Scientist: The target is a gp436 family protein from Bilophila: MAGVTVYATPDQLVALFGEDEMLTLAAGADGELDEARITAAIEWASSEADSYLSARYPTPISPVPPILTNVVGDIARYRLTGHNTLENEVILRRYEKAIEWLLRIAKGLADLPGQDAGGESGDGTDGVGITPGARDWT

The starting design is a 68-residue minibinder: NLKKEEEKLKKLIKRLIKLIKVLIEVLIYWLKKGNPKMAKHWKKQIKEAKRLLKRTIKKLEKAKKESQ

Predicted structure:
Amino acid sequence: MAGVTVYATPDQLVALFGEDEMLTLAAGADGELDEARITAAIEWASSEADSYLSARYPTPISPVPPILTNVVGDIARYRLTGHNTLENEVILRRYEKAIEWLLRIAKGLADLPGQDAGGESGDGTDGVGITPGARDWT
Amino acid sequence: NLKKEEEKLKKLIKRLIKLIKVLIEVLIYWLKKGNPKMAKHWKKQIKEAKRLLKRTIKKLEKAKKESQ
């Protein structure tokens, strides 16, 4: 039923977080990265992202915008941390922000770059949209 | 040392409270959509976050007692 939808790769997570952190989260018995476990976390995170994105967009998302890869990476890292989440407040913060962003998209309070019908595609730089504080201040 | 651990635990408590607030907002969203599978999932995530918060508070209380 569900295809395997992925918005990130294990190599992308290593690029995002560094090999040392990824080994801490997901080293196998041989001391190398456990790519199967990392891939499972990515698949889990991508499926959760789709549960929000499907409210507004055809899924799977294609092409995959970099902000979505980063968000899925943050969620996958949180999943890999498991019972160690307490010790790393940065992982908790990034997870909180990732989920908040996905919820804002589902509610129509934010848009997915490059996917909205009639939306604008940025140059692929700084994917931060114009924030609420800038438009209608008195 | 115990003062730095106490400060770290206070920051972690604040972050967990913020996370729980966001998770509750997510739960409310899925309840309004009428999706019981997602609501059950997010209730579980909230319970886990609350367990972590309780454990962190206990660690802070222990650190405070040891500094006295």
């Amino acid at each position: 039923m569900a295809g395997v939808t992925v918005y990130a790769t294990p190599d992308q997570l290593v690029a995002l977080f560094g090999e040392d952190e990824m080994l801490t989260l997901a080293a196998g018995a041989d001391g190398e990265l456990d790519e199967a476990r990392i891939t499972a976390a990515i698949e889990w995170a991508s499926s959760e992202a789709d549960s929000y994105l499907s409210a507004r967009y055809p899924t799977p998302i294609s092409p995959v915008p970099p902000i979505l890869t980063n968000v899925v990476g943050d969620i996958a890292r949180y999943r890999l941390t498991g019972h160690n989440t307490l010790e790393n407040e940065v992982i908790l913060r990034r997870y909180e922000k990732a989920i908040e962003w996905l919820l804002r998209i589902a509610k129509g309070l934010a848009d997915l770059p490059g996917q909205d019908a009639g939306g604008e595609s940025g140059d692929g730089t700084d994917g931060v949209g114009i924030t609420p504080g800038a438009r209608d201040w008195t | 040392n115990l003062k730095k651990e106490e400060e770290k635990l206070k920051k972690l408590i604040k972050r967990l409270i913020k996370l729980i607030k966001v998770l509750i907002e997510v739960l409310i969203y899925w309840l309004k959509k009428g999706n019981p599978k997602m609501a059950k999932h997010w209730k579980k995530q909230i319970k886990e976050a609350k367990r972590l918060l309780k454990r962190t508070i206990k660690k802070l209380e222990k650190a405070k007692k040891e500094s006295q």

Where do they meet?

Colleague: Every structure and binding effect here is a model's prediction, with nothing measured. The target site is mostly helical, with hydrophobic residues such as W44, Y52, L92, I99 and L103 among charged ones, and a loop carrying L86. The binder's first helix lies along target residues E89 to K107 and also touches Y52. Its second helix stretches from target W44 to the loop.

Scientist: What does Q to E at binder position 45 do?

Colleague: It is predicted to boost binding. The glutamine, on the second helix, only grazes target Y95, whereas glutamate forms a salt bridge with target R79. Binder K59 also trades its contact with target L86 for a salt bridge to E87. Better charge pairing probably explains the gain, and this mutant becomes the working design.

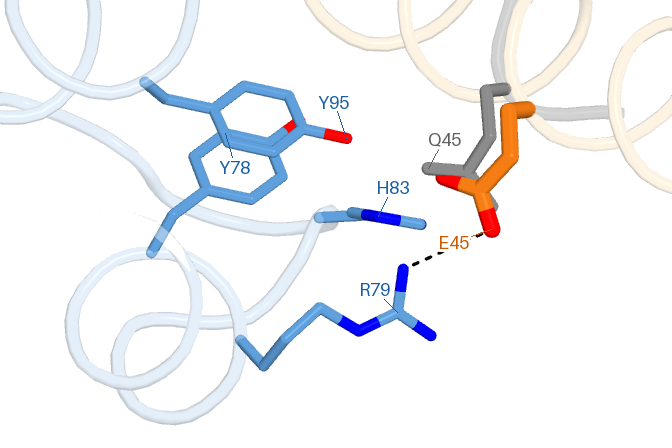
Q to E at position 45, with the old side chain gray, the new one orange and target Y78, R79, H83 and Y95 blue. The close-ups each come from a single predicted structure, whose polar contacts are dashed; the text follows the consensus of the predictions, so the two can differ.

Scientist: And R to F at position 15?

Colleague: That is predicted to diminish binding sharply. This first-helix arginine lies against target E89, L92 and R93, with salt bridges to E89 and E96. Phenylalanine brings a bulky, uncharged ring to that polar patch, which may be the trouble, but the mutant cannot be placed reliably on the target.

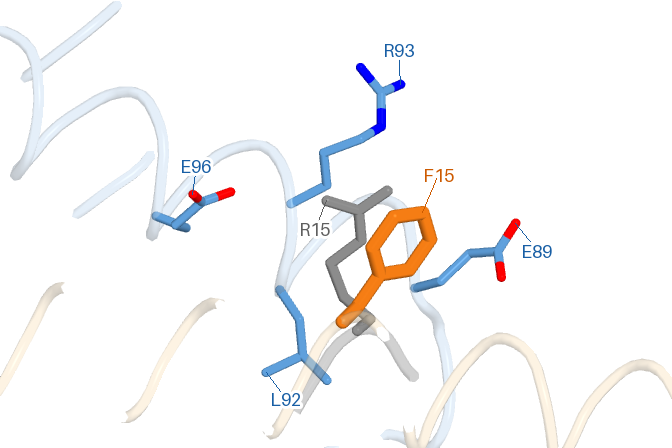
R to F at position 15, beside target E89, L92, R93 and E96.

Scientist: What about R to A at position 15?

Colleague: The change is predicted to be advantageous. Alanine gives up both salt bridges but still touches target E89 and L92, and it removes a positive charge from beside target R93. Relief from repulsion or crowding seems to outweigh the loss. A15 joins the working design.

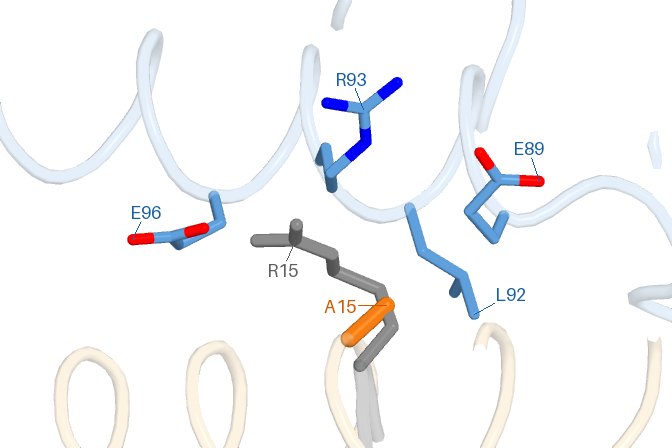
R to A at position 15, with target E89, L92, R93 and E96.

Scientist: Suppose K to E at position 11 comes with Y to K at position 29.

Colleague: Together they are predicted to be very damaging. In the working design, K11 touches target E89, while Y29, further along the first helix, rests on target L103, A106 and K107. The mutant has no dependable bound arrangement. Repulsion from E89 and loss of the ring are both plausible causes, and the pair cannot separate them.

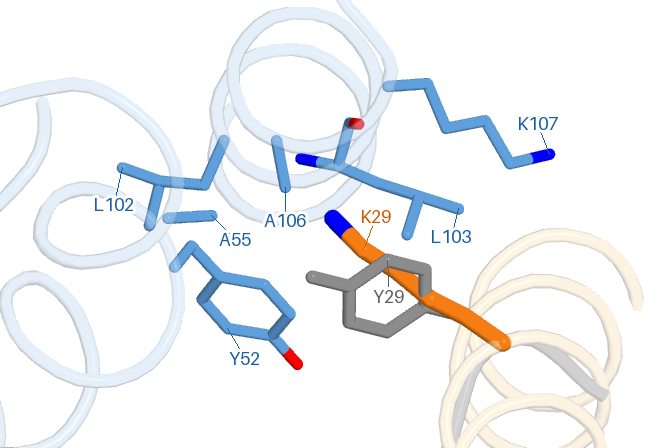
Y to K at position 29, overlaid on the working design's pose near target L103, A106 and K107.

Scientist: And Y to A at position 29, alone?

Colleague: It is predicted to diminish binding greatly. Alanine loses target L103, A106 and K107 and touches target W137 instead. Binder W30 also comes off target Y52, although binder H41 gains target W44. A methyl group is probably too small to cover the tyrosine's patch.

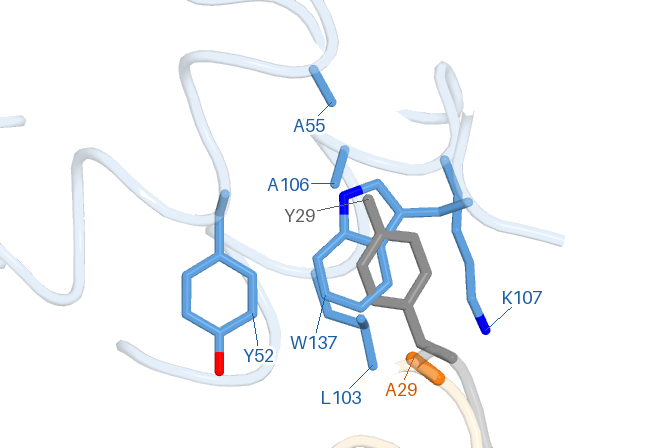
Y to A at position 29, with target Y52, L103, A106, K107 and W137.

Scientist: How does A to K at position 15 fare?

Colleague: Lysine is predicted to be highly damaging. It makes a salt bridge with target E89, but loses alanine's contact with L92 and puts positive charge back near target R93. An added salt bridge apparently need not pay for what else the side chain disturbs.

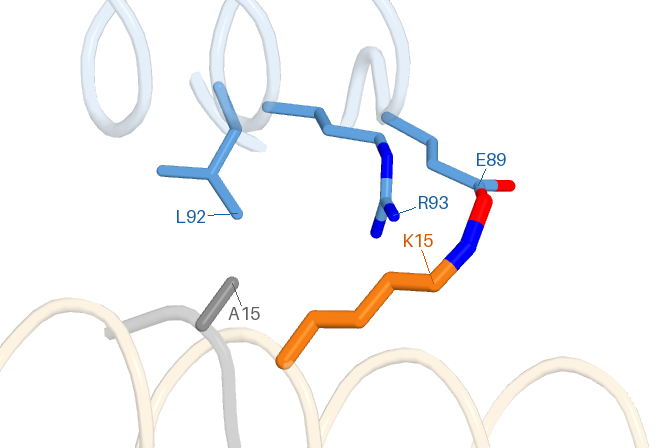
A to K at position 15, near target E89, L92 and R93.

Scientist: And the opposite charge, A to E at position 15?

Colleague: That is predicted to diminish binding, though less severely. Glutamate keeps the contacts with target E89 and L92 and adds R93, but sits near the negative E96. With both signs of charge nearby on the target, a small neutral residue seems the best fit.

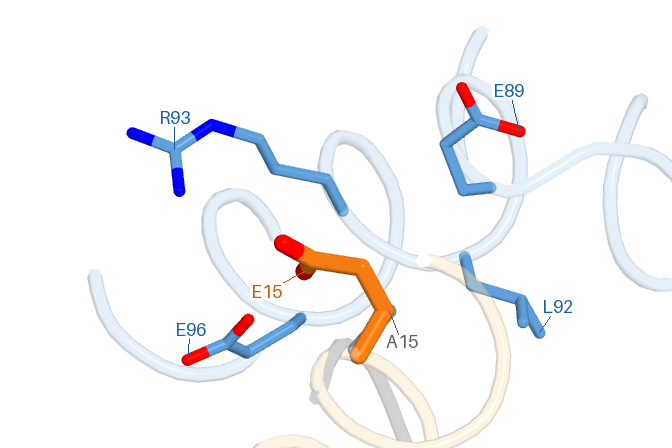
A to E at position 15, among target E89, L92, R93 and E96.

Scientist: What happens with W to T at position 42?

Colleague: The change is predicted to be severely damaging. This second-helix tryptophan leans on target E48, and with threonine no convincing complex emerges. The large ring may fill space or support the binder's helices, but its contact with E48 hardly explains so large an effect.

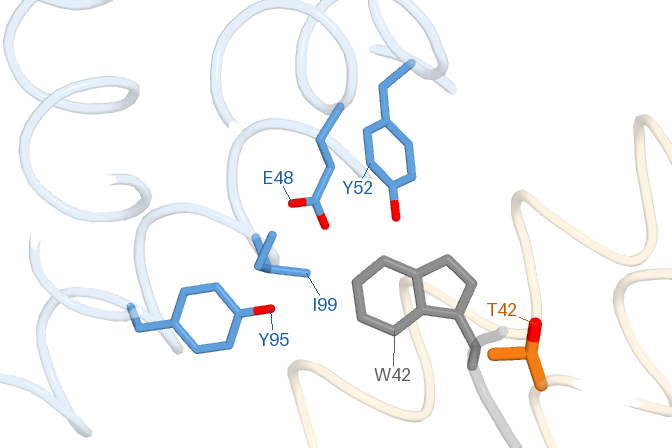
W to T at position 42, overlaid on the working design's pose near target E48, Y52, Y95 and I99.

Scientist: Take E to L at position 45 with R to Y at position 51.

Colleague: This pair is predicted to diminish binding substantially. Leucine loses the salt bridge to target R79 and merely brushes R79 and Y95. Binder R51 skims target H83 and N84, while tyrosine finds no lasting partner. Binder W42 does gain target I99. The lost bridge is a likely cause, though the changes come together.

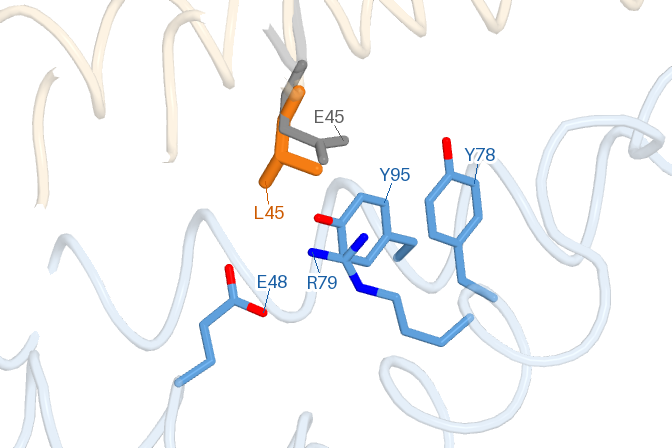
E to L at position 45, with target E48, Y78, R79 and Y95.

Scientist: What about R to M at position 51 by itself?

Colleague: It is predicted to be tolerated, with binding about level, so the working design keeps arginine. The faint contacts with target H83 and N84 disappear at no evident cost. That points toward position 45 in the previous pair, although tyrosine need not behave like methionine.

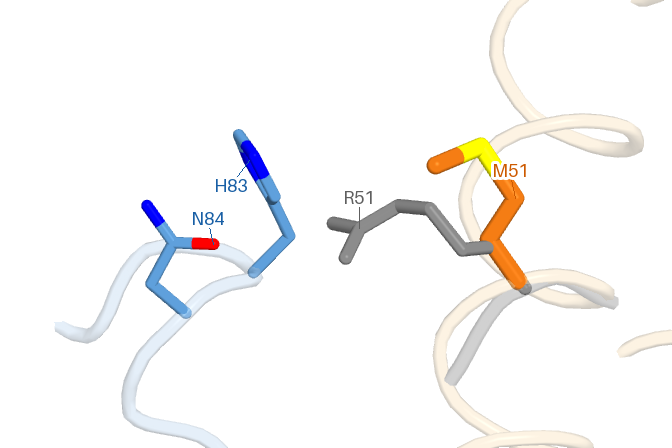
R to M at position 51, near target H83 and N84.

Scientist: And W to N at position 42?

Colleague: Asparagine is predicted to diminish binding steeply. The ring that meets target E48 is gone, and the binder's placement becomes uncertain. Threonine and asparagine are both smaller and polar, suggesting that bulk or hydrophobic surface matters here.

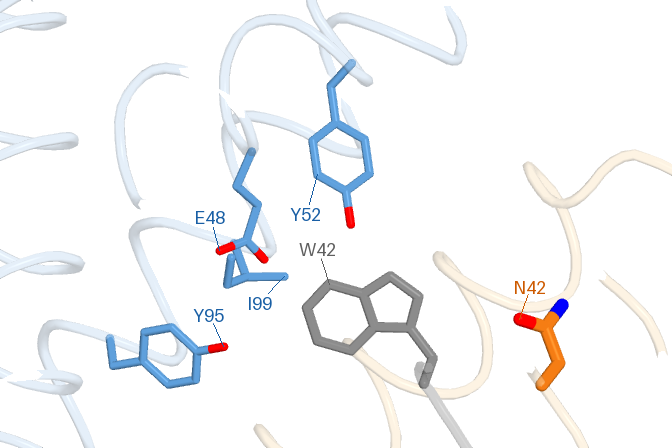
W to N at position 42, overlaid on the working design's pose beside target E48, Y52, Y95 and I99.

Scientist: What does V to N at position 22 do?

Colleague: It is predicted to be strongly damaging. The valine, on the first helix, nestles against target E96, I99 and E100, whereas asparagine offers only a hydrogen bond to E96. Binder K18 gains target E96, but binder L12 loses target E87, A15 loses target E89, and the E45 salt bridge breaks. A polar group here may shift the whole binder.

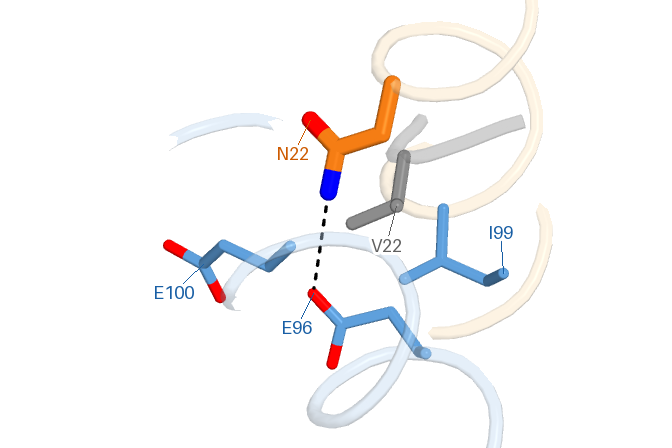
V to N at position 22, with target E96, I99 and E100.

Scientist: And E to I at position 25?

Colleague: That is predicted to diminish binding drastically. The glutamate only just reaches target L103 from the first helix, yet the mutant has no trustworthy bound structure. The contacts do not explain this.

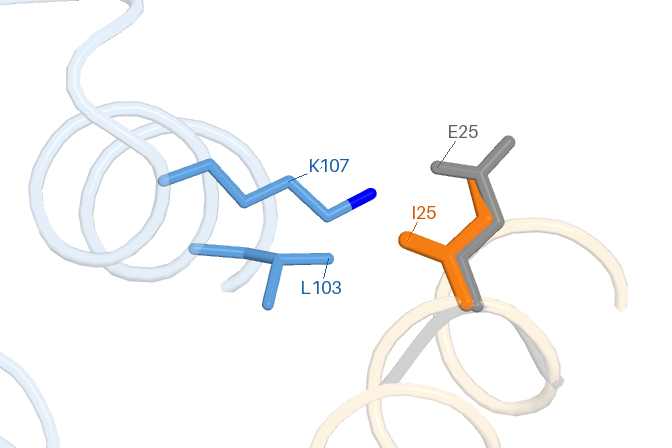
E to I at position 25, overlaid on the working design's pose near target L103 and K107.

Scientist: How about V to I at position 26 with H to F at position 41?

Colleague: The pair is predicted to boost binding. On the first helix, valine touches target Y52, while the longer isoleucine reaches target I99 and L103. On the second, histidine grazes target W44 and R79, while phenylalanine settles against W44. Better hydrophobic packing probably outweighs binder E25 now lying near the like-charged target E100. Neither change can take the credit alone, and both enter the working design.

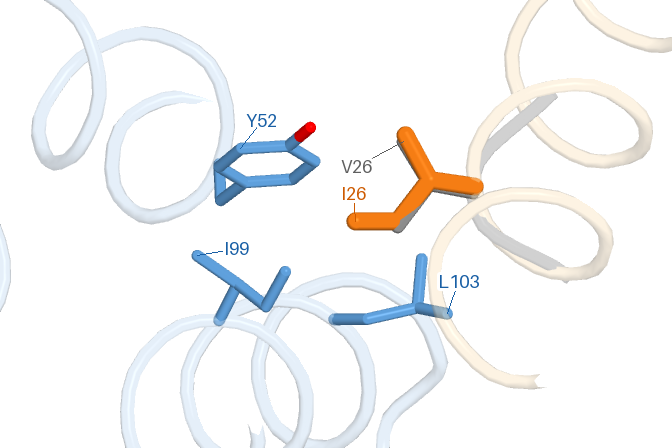
V to I at position 26, with target Y52, I99 and L103.

Scientist: What about L to S at position 52?

Colleague: Serine is predicted to be tolerated, with no clear gain. Like leucine, it touches target L86 from the second helix, and it adds a hydrogen bond to that residue's backbone. Binder K18 gains target E96 while A15 loses target E89. These shifts may cancel, and leucine stays.

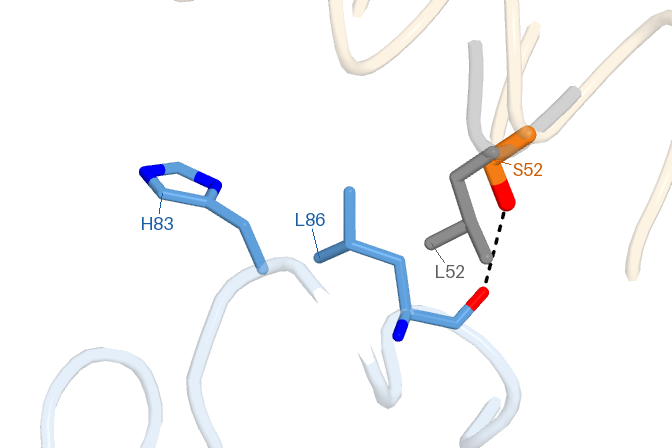
L to S at position 52, beside target H83 and L86.

Scientist: And L to N at position 19?

Colleague: It is predicted to be very damaging. Leucine, midway along the first helix, sits against target Y95 and E96, and the mutant finds no reliable fit. An amide probably substitutes poorly for a hydrocarbon against the tyrosine ring, since burying it costs hydrogen bonds to water.

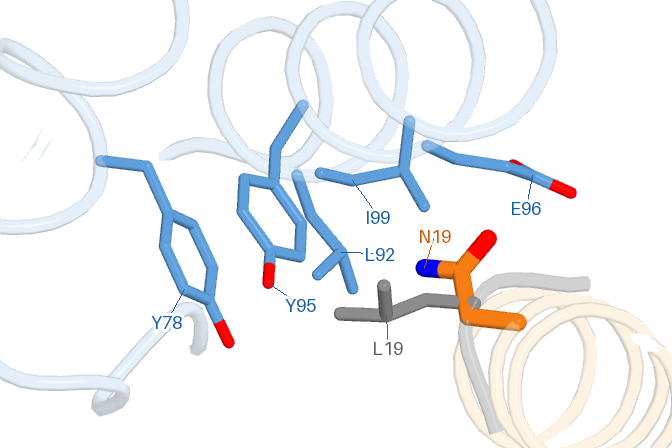
L to N at position 19, among target Y78, L92, Y95, E96 and I99.

Scientist: What does E to R at position 5 do?

Colleague: The charge reversal is predicted to be neutral. Neither residue holds a target contact from this early part of the first helix. Binder E45 gains a hydrogen bond to target H83 without evident benefit, and E5 is retained.

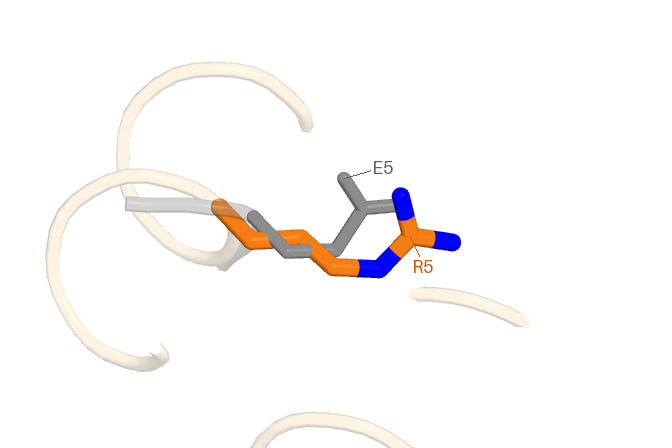
E to R at position 5, with no target residue close enough to draw.

Scientist: And L to M at position 12?

Colleague: Methionine is predicted to be tolerated, leaving binding much the same. The first-helix leucine touches target E87, E89 and L92. Methionine keeps the latter two and swaps E87 for L86 and N88, while binder A15 loses target E89. Either hydrophobic chain seems to serve, and leucine remains.

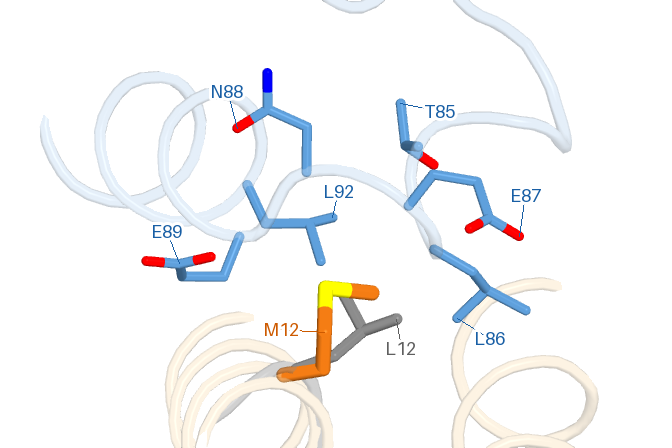
L to M at position 12, with target L86, E87, N88, E89 and L92.

Scientist: What about Y to E at position 29?

Colleague: That is predicted to diminish binding severely. Tyrosine now covers target Y52, L103 and A106, and glutamate leaves the complex poorly defined. As the alanine and lysine mutants also suggest, this largely nonpolar patch seems to suit a broad, uncharged ring.

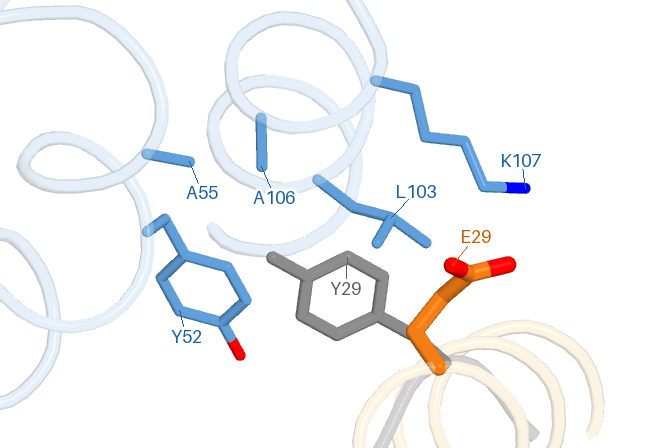
Y to E at position 29, near target Y52, A55, L103, A106 and K107.

Scientist: Which design comes out best overall?

Colleague: The one combining Q to E at position 45, R to A at position 15, V to I at position 26 and H to F at position 41. Together these are predicted to boost binding greatly over the start, with a confidently modelled interface: NLKKEEEKLKKLIKALIKLIKVLIEILIYWLKKGNPKMAKFWKKEIKEAKRLLKRTIKKLEKAKKESQ

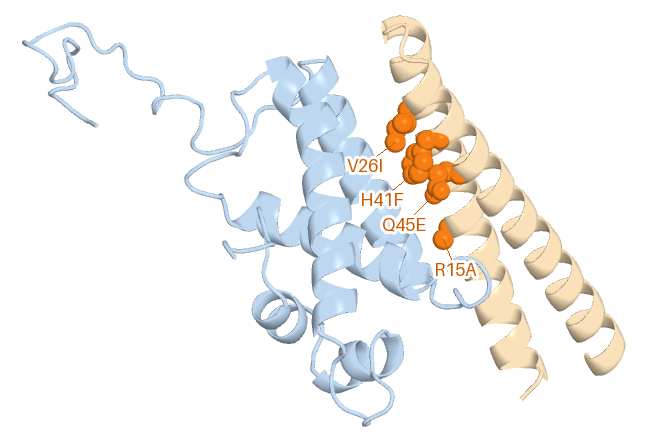
The whole final complex, with the target pale blue, the binder pale orange and side chains that differ from the start as orange spheres.

Scientist: So what does this target want from a binder?

Colleague: The predictions favor a hydrophobic stripe on the binder's first helix, with L12, L16, L19, V22 and I26 following target L92, Y95, I99 and L103, and aromatic Y29 and W30 near target Y52. Position 15 does best small and neutral. On the second helix, they favor an acidic residue at 45 facing target R79, tryptophan at 42, and F41 against target W44, at least alongside I26. Binder K59 adds a salt bridge to target E87, while positions 5, 12, 51 and 52 each accept the single substitution tried.

They argue against bulk or charge at 15, asparagine at 19 or 22, giving up the rings at 29 or 42, and isoleucine at 25. Overall, they favor preserving the nonpolar packing and adding charge only where it meets an opposite charge without crowding a like one.